The target is the ascorbate-specific PTS system EIIA component from Anaerolineaceae.

Target sequence: MRVSYETIGNYMFKKENILTKVKAGNWTEAIRIAGGLLESSGSITSKYTDAMIDAVKEMGPYMVILPHFALAHAAPSKEVLKDDFALITLEEPVLFGVPNDPVYIILALCAKDGKSHMDSLAKIAKVLMEENTIQEMIDAKTPQEILDITEKHLL

Starting nanobody, numbered sequentially along the chain: QVQLVETGGGSVQAGDSLTLSCAASERDVFIISMGWYRQVPGKEREPVAALEGLGFSTNYADSVEGRFTISRDNAKNTMYLRMSSLKPEDTAVYYCAAKAITADGRPYRYWGQGTQVTVSS

Folding the sequences together gives this model.
């Protein structure tokens, strides 16, 4: 008997929540695209995508936490219907106006409550702790390659 | 809520070494950056050394570069400042600082209570 069923269930991302090499004219459009994946999955309302964009405007782009990588999120709220992740990579990068620019990767997360939020950030930290992960994601051409990269670093 | 506790301060002579430690609570926080600041009475608190980019990047003030080394032990969630070739002008209260995202999804900056370092000539 194969154990592929259990492995698939342990992925951080669903393949439908990943887009590679997308076009966006600025960081707002990029976050809108990433949020759109979560909306299409039934995980958030469009108001949560608005909240992610507003967080950048209100608090500045603190979420560009590594070179080339931004973590789009907002406070847990009722606009989150289930915990989820989405990731896009960009064909051409966008600028947030910070030293870690330009950004090629937007990872969006949504969580229903503070505990789920912190659990999600811990998973993200594990993936990001490997030095080459960002460049591997930038080079990836398909959502399947992104899944393989994140699974490799999770175990 | 991040709680930062500094240890390792004390009195030493010029040329000596001293290592400061900062233990950070890990529960319910995502630490973006950590660093050390120092303050001489009557002067503004100034940055000394920082760990940025989830610990992949280090920055030092010009006055300490080459003499001080910042590092982190992820297993203990503890930051260190190894200070070598200490000079009397390094005398100050040293503060640990962190910027972290908490359960409400917002970033906050936290400070420790400080530890005194005194360097005699």
């Amino acid at each position: 008997m194969r154990v592929s069923y259990e492995t698939i269930g342990n992925y951080m991302f669903k393949k439908e929540n990943i887009l590679t090499k997308v076009k966006a004219g600025n960081w707002t459009e990029a976050i809108r695209i990433a949020g759109g994946l979560l909306e299409s999955s039934g995980s958030i309302t469009s108001k949560y995508t608005d909240a992610m964009i507003d967080a950048v405007k209100e608090m500045g782009p603190y979420m560009v936490i590594l070179p080339h990588f931004a973590l789009a999120h907002a406070a847990p709220s009722k606009e989150v219907l289930k915990d989820d992740f989405a990731l896009i990579t960009l064909e051409e990068p966008v600028l947030f106006g910070v030293p870690n620019d330009p950004v090629y990767i937007i990872l969006a997360l949504c969580a229903k409550d503070g505990k789920s939020h912190m659990d999600s950030l811990a998973k993200i930290a594990k993936v990001l702790m490997e030095e080459n992960t960002i460049q591997e994601m930038i080079d990836a051409k398909t959502p399947q390659e992104i899944l393989d990269i994140t699974e490799k670093h999770l175990l | 809520q991040v709680q930062l506790v500094e240890t390792g301060g004390g009195s030493v002579q010029a040329g000596d070494s001293l290592t400061l430690s900062c233990a950070a609570s890990e529960r319910d926080v995502f630490i973006i950056s950590m660093g050390w600041y120092r303050q001489v009475p009557g002067k503004e608190r100034e940055p000394v050394a920082a760990l940025e980019g989830l610990g992949f990047s280090t920055n030092y003030a010009d006055s300490v570069e080459g003499r001080f080394t910042i590092s982190r032990d992820n297993a203990k969630n503890t930051m260190y400042l190894r200070m070598s070739s200490l000079k009397p002008e390094d005398t100050a209260v040293y503060y640990c600082a962190a910027k972290a995202i908490t359960a409400d999804g917002r970033p906050y900056r936290y400070w420790g209570q400080g530890t005194q370092v005194t360097v005699s000539s």

All structures and outcomes here are computed, so "stronger" and "weaker" reflect predictions rather than measured affinities.

## Design 1: positions 30 and 105

Do the binder substitutions F30M in CDR1 and G105R in CDR3 do anything to binding at all? Yes, they are predicted to weaken it. Neither this design nor the starting nanobody settles into a reliable pose, so contacts cannot explain the difference. The starting sequence remains the parent, the best design so far, on which the next substitutions are made.

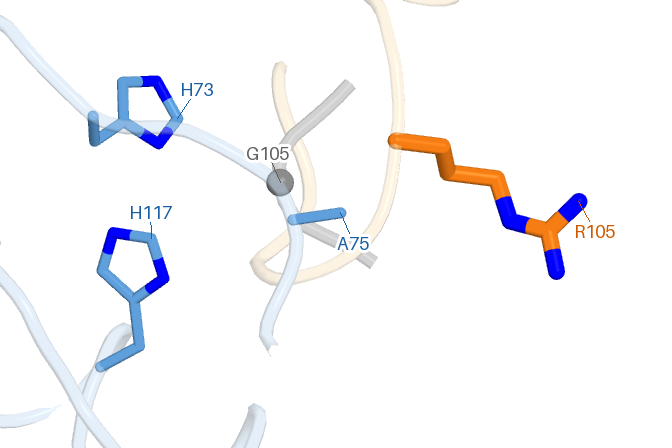
G105R near target H73, A75 and H117, with the old side chain gray, the new one orange and target residues blue. Only one of the repeated predictions is pictured each time, with dashes for its possible hydrogen bonds; the text follows the consensus of the predictions, so the two can differ.

## Design 2: positions 101 and 105

Do I101G and G105W, both in CDR3, reduce the binder's affinity? Yes, predicted affinity falls. One removes a hydrophobic side chain and the other adds a bulky ring, but with placement still uncertain, neither can be tied to a contact. Both are dropped.

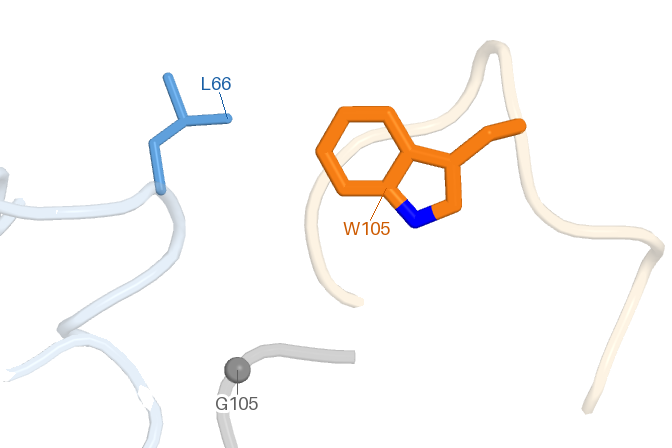
G105W and target L66, with the old binder laid onto the new pose.

## Design 3: position 53

What impact does G53N in CDR2 have on binding strength? Predicted strength increases greatly, and a well-defined pose emerges. Where glycine offered no side chain, N53 rests against target P67 and hydrogen-bonds to target N100. A small amide can both donate and accept hydrogen bonds, and it plausibly anchors CDR2 to these target loops. This design becomes the parent.

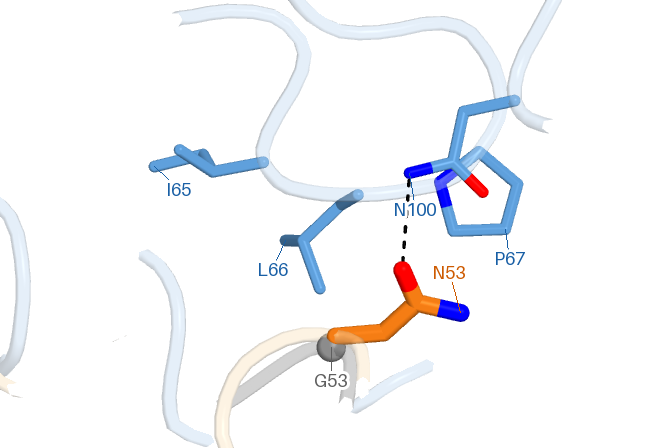
G53N with target I65, L66, P67 and N100.

## Design 4: positions 101 and 105

Are I101N and G105D in CDR3 gain-of-affinity substitutions? No, they sharply reduce predicted affinity. In the parent, I101 lies against target Y62 and H73, while the backbone of G105 hydrogen-bonds to target Y62. The new design has no dependable pose. Polar and charged groups may be costly to bury beside these rings, though the two effects cannot be separated. The parent stays.

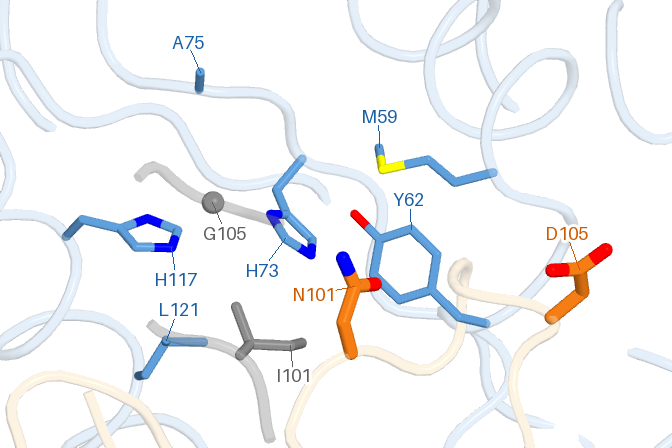
I101N and G105D near target Y62, H73 and H117, with the variant laid onto the parent's pose.

## Design 5: positions 54 and 56

Would L54F and F56M in CDR2 leave the nanobody binding any differently from the parent? Yes, more weakly in the model. F54 keeps the leucine's contact with target L66 and adds I65. However, M56 only grazes target L66 and M129, where F56 packed against L66 and E131.

Binder F30 and I32 also lose target I65, and N53 loses P67. The new ring may gain its contact at its neighbours' expense, and flexible methionine may replace a flat ring poorly. Neither substitution is kept.

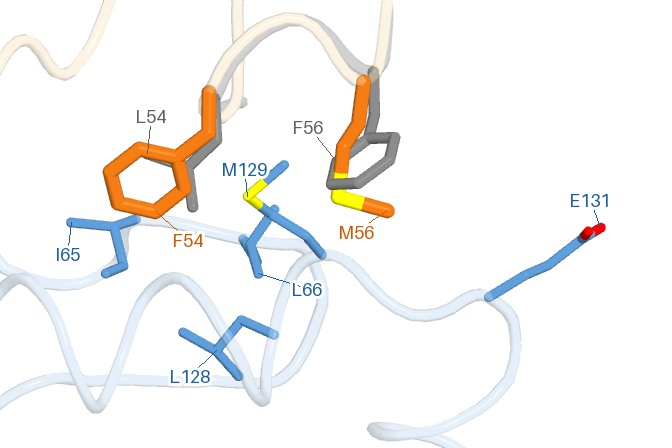
L54F and F56M with target I65, L66, M129 and E131.

## Design 6: position 105

Does G105A in CDR3 do anything to binding at all? Yes, it is predicted to weaken it severely. The parent's backbone hydrogen bond to target Y62 gives way to an uncertain pose. Alanine adds just a methyl group and narrows the backbone's freedom, but the contacts do not show why that matters so much in this parent, which is retained.

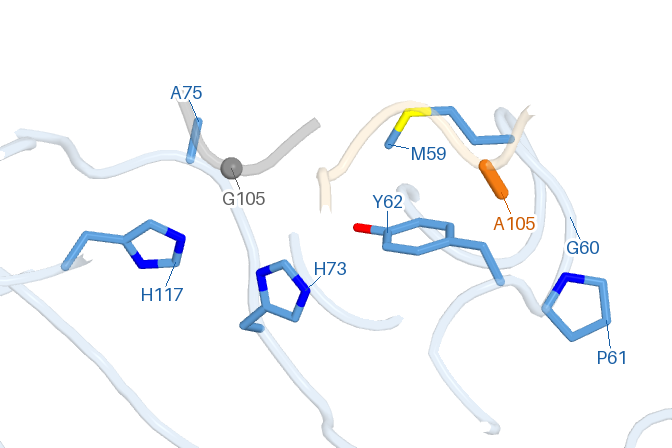
G105A near target Y62, H73 and H117, with the variant laid onto the parent's pose.

## Design 7: positions 30 and 56

Do F30I in CDR1 and F56I in CDR2 reduce affinity? Yes, the computed affinity drops. I30 still meets target L121, but trades I65 and A125 for M118 and A122. I56 merely brushes target L66 and no longer packs against E131. Binder L54 picks up target M129, while binder A103 loses M118.

Isoleucine is hydrophobic too, so shape and reach are the likelier problem. The parent keeps both phenylalanines.

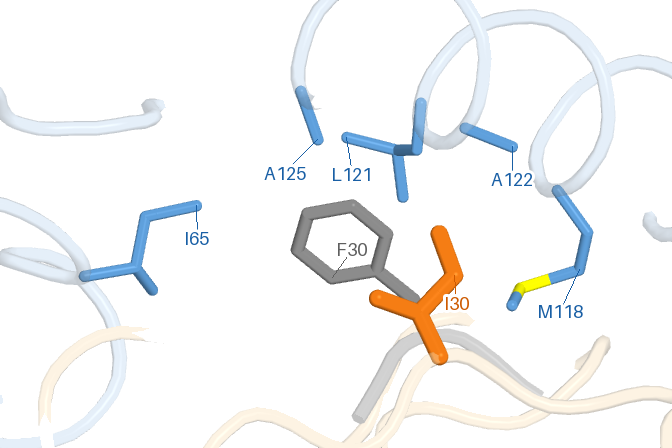
F30I with target I65, M118, L121, A122 and A125.

## Design 8: positions 28 and 30

How do D28P and F30L in CDR1 affect binding strength? It is predicted to decrease. The faint contact between D28 and target M118 disappears with proline. L30 only skims target I65 and L121, whereas F30 packed against both and reached A125. Leucine may be too small to span this patch, and proline may distort the loop. Both are discarded.

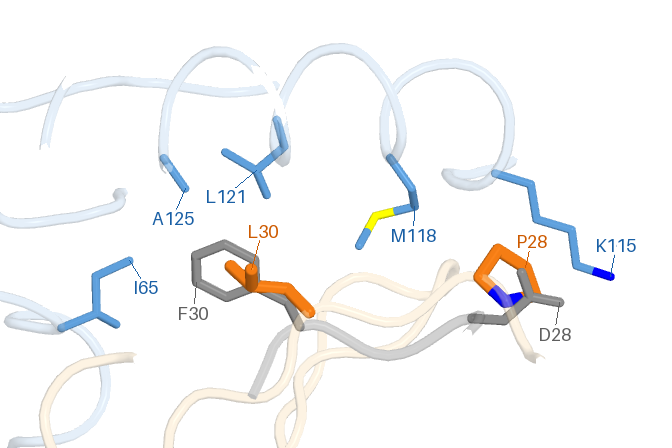
F30L and D28P with target I65, M118, L121 and A125.

## Design 9: positions 30 and 104

Are F30Y in CDR1 and D104N in CDR3 gain-of-affinity substitutions? No, predicted affinity falls steeply, and the pose becomes unreliable. Tyrosine adds a hydroxyl to a ring that sat among the target's nonpolar I65, L121 and A125, where it might find no hydrogen-bond partner. D104 made only light contact with target A75 and P76, but losing its charge could matter too. The parent is unchanged.

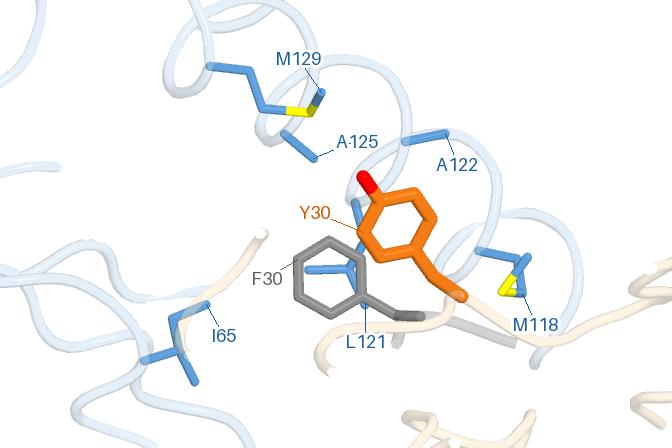
F30Y with target I65, L121 and A125.

## Design 10: positions 53 and 54

Would N53D and L54F in CDR2 make the nanobody bind any differently? Yes, far more weakly by prediction, with no settled pose. In the parent, N53 meets target P67 and N100, and L54 meets L66. Aspartate resembles asparagine in shape but is charged, and its side chain cannot donate a hydrogen bond. Since L54F still allowed a pose in design 5, suspicion falls on N53D, though it is not tested alone. Neither is carried forward.

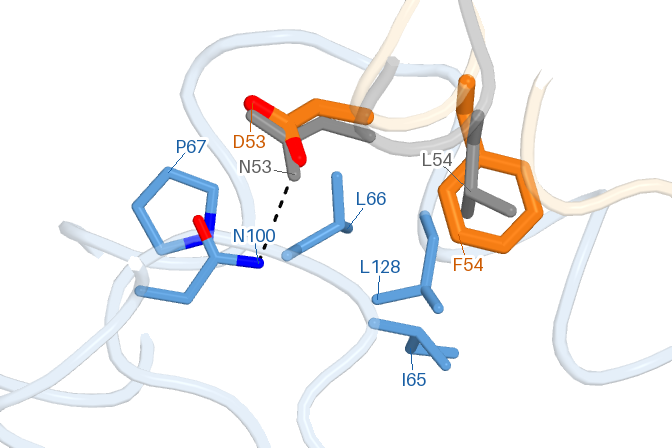
N53D and L54F with target L66, P67 and N100.

## Design 11: positions 53 and 103

Do N53Y in CDR2 and A103S in CDR3 do anything to binding at all? Yes, they weaken it greatly in the model, and no clear pose remains. Tyrosine may be too large for the asparagine's place by target P67 and N100. Serine puts a hydroxyl where alanine lay against target G114 and M118. Either could be responsible, and the parent stands.

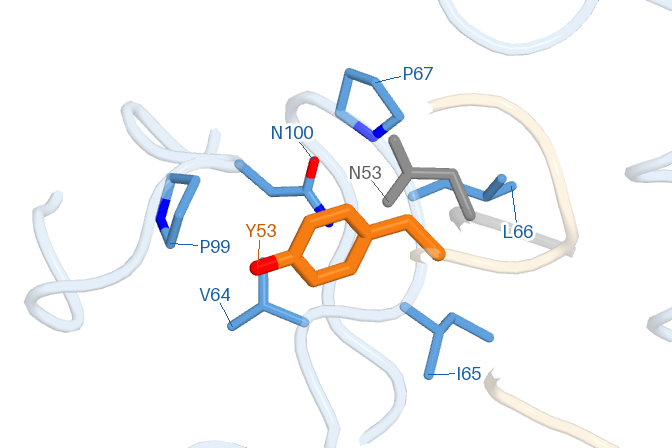
N53Y with target L66, P67 and N100.

## Design 12: positions 105 and 109

Do G105A and R109E in CDR3 reduce affinity? No, they raise the predicted affinity. A105 keeps the backbone hydrogen bond to target Y62 and adds packing against H73 and A74. Binder A103 gains a backbone hydrogen bond to target H117, and F56 gains contact with target E130.

This design differs from design 6 only by R109E, so that charge reversal makes the difference when alanine is present. Yet neither R109 nor E109 holds a steady target contact, suggesting an indirect effect, perhaps on loop shape. The new parent carries both substitutions.

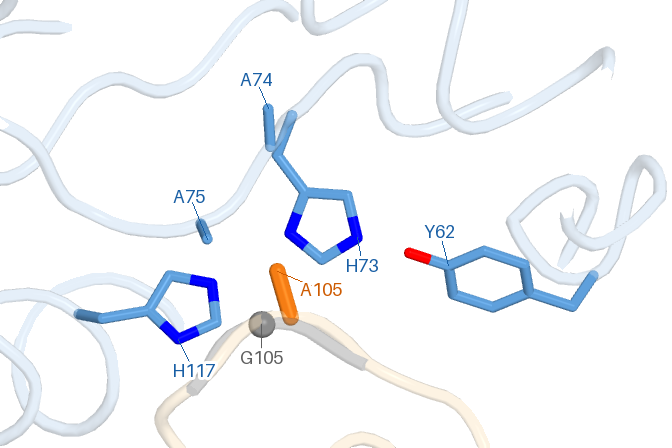
G105A with target Y62, H73, A74 and H117.

## Design 13: positions 103 and 104

What do A103Y and D104W in CDR3 do to binding strength? They lower it in the prediction. Y103 retains target G114 and the backbone bond to H117, and swaps M118 for packing and a hydrogen bond at K115. W104, for all its size, only brushes target A75 and P76, as aspartate did.

Binder A105 shifts from target H73 to H117, and F56 loses target E130. The added bulk may nudge the loop out of its fit, outweighing the new bond. Both substitutions are left behind.

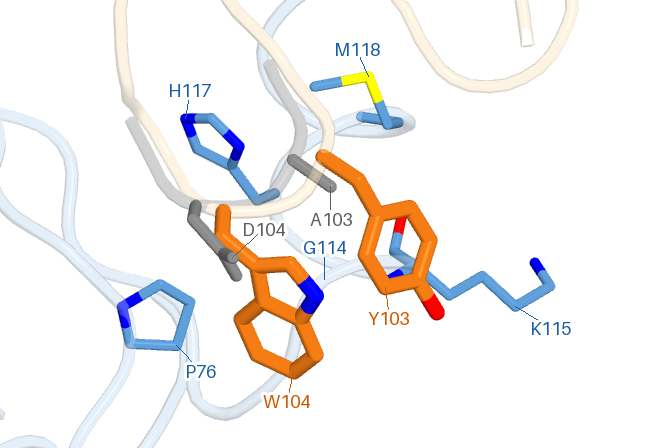
A103Y and D104W with target P76, G114, K115, H117 and M118.

## Design 14: position 28

Is D28P in CDR1 a gain-of-affinity substitution? No, it greatly reduces predicted affinity and leaves the pose uncertain. The slight contact of D28 with target M118 hardly explains this. Proline may constrain the loop that presents binder F30, although a pose survived it in design 8, so the cost seems to depend on the surrounding sequence. The parent keeps D28.

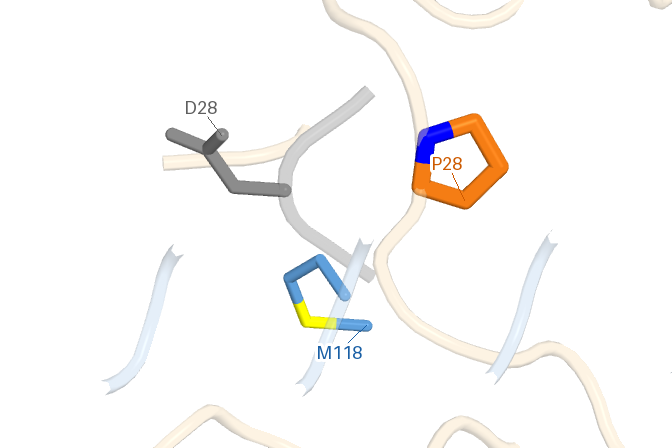
D28P near target M118, with the variant laid onto the parent's pose.

## Design 15: positions 32 and 108

Would I32R in CDR1 and Y108K in CDR3 leave the nanobody binding any differently from the parent? Yes, it is expected to bind more strongly. I32 packed against target I65, while R32 only grazes Y62 and I65. Position 108 has no lasting target contact before or after. Both substitutions add positive charge, but the contacts do not explain the gain, and neither can take sole credit. Both are kept.

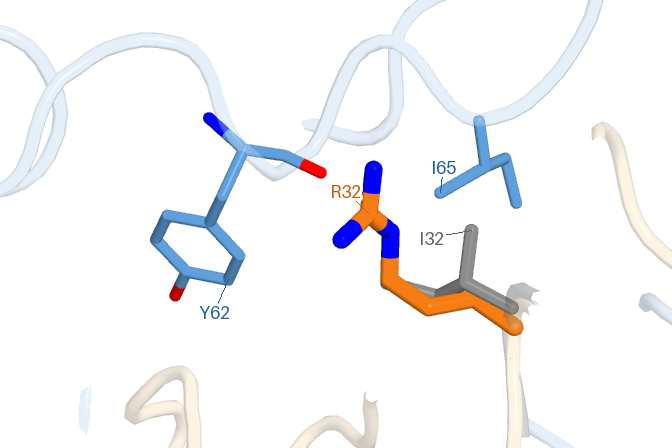
I32R with target Y62 and I65.

## What this target wants

Design 15 is the best overall, with a confidently modelled interface and far stronger predicted binding than the start. It carries I32R, G53N, G105A, Y108K and R109E.

Final sequence: QVQLVETGGGSVQAGDSLTLSCAASERDVFIRSMGWYRQVPGKEREPVAALENLGFSTNYADSVEGRFTISRDNAKNTMYLRMSSLKPEDTAVYYCAAKAITADARPKEYWGQGTQVTVSS

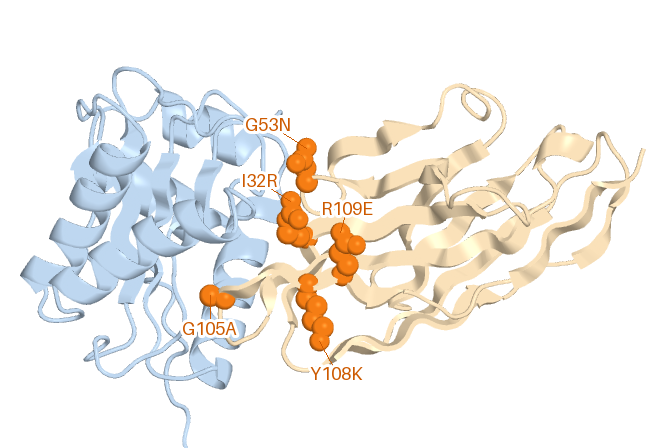
The final complex, with the target pale blue, the binder pale orange and side chains that differ from the start as orange spheres.

The predictions favor a largely hydrophobic interface secured by a few hydrogen bonds. The clearest preference is for a small, neutral amide at binder position 53, where asparagine packs against target L66 and P67 and bonds to N100. Nonpolar side chains cover the nearby surface: binder F30 on target L121 and A125, L54 on L66, and F56 on L66, L128 and M129.

In CDR3, they favor hydrophobic I101 against target Y62 and H73, with small residues at 103 and 105 whose backbones bond to target H117 and Y62, respectively. A105 is favored only alongside E109. Binder R106 and P107 add packing on target M59, though neither is varied. Charged residues are accommodated at 32, 108 and 109, where there is little or no target contact.

The predictions argue against proline at 28, replacing the phenylalanines at 30 and 56, charge or bulk at 53, a ring at 54, a polar residue at 101, and large rings at 103 and 104. Most of these cautions come from paired substitutions, so they are less certain for any one position.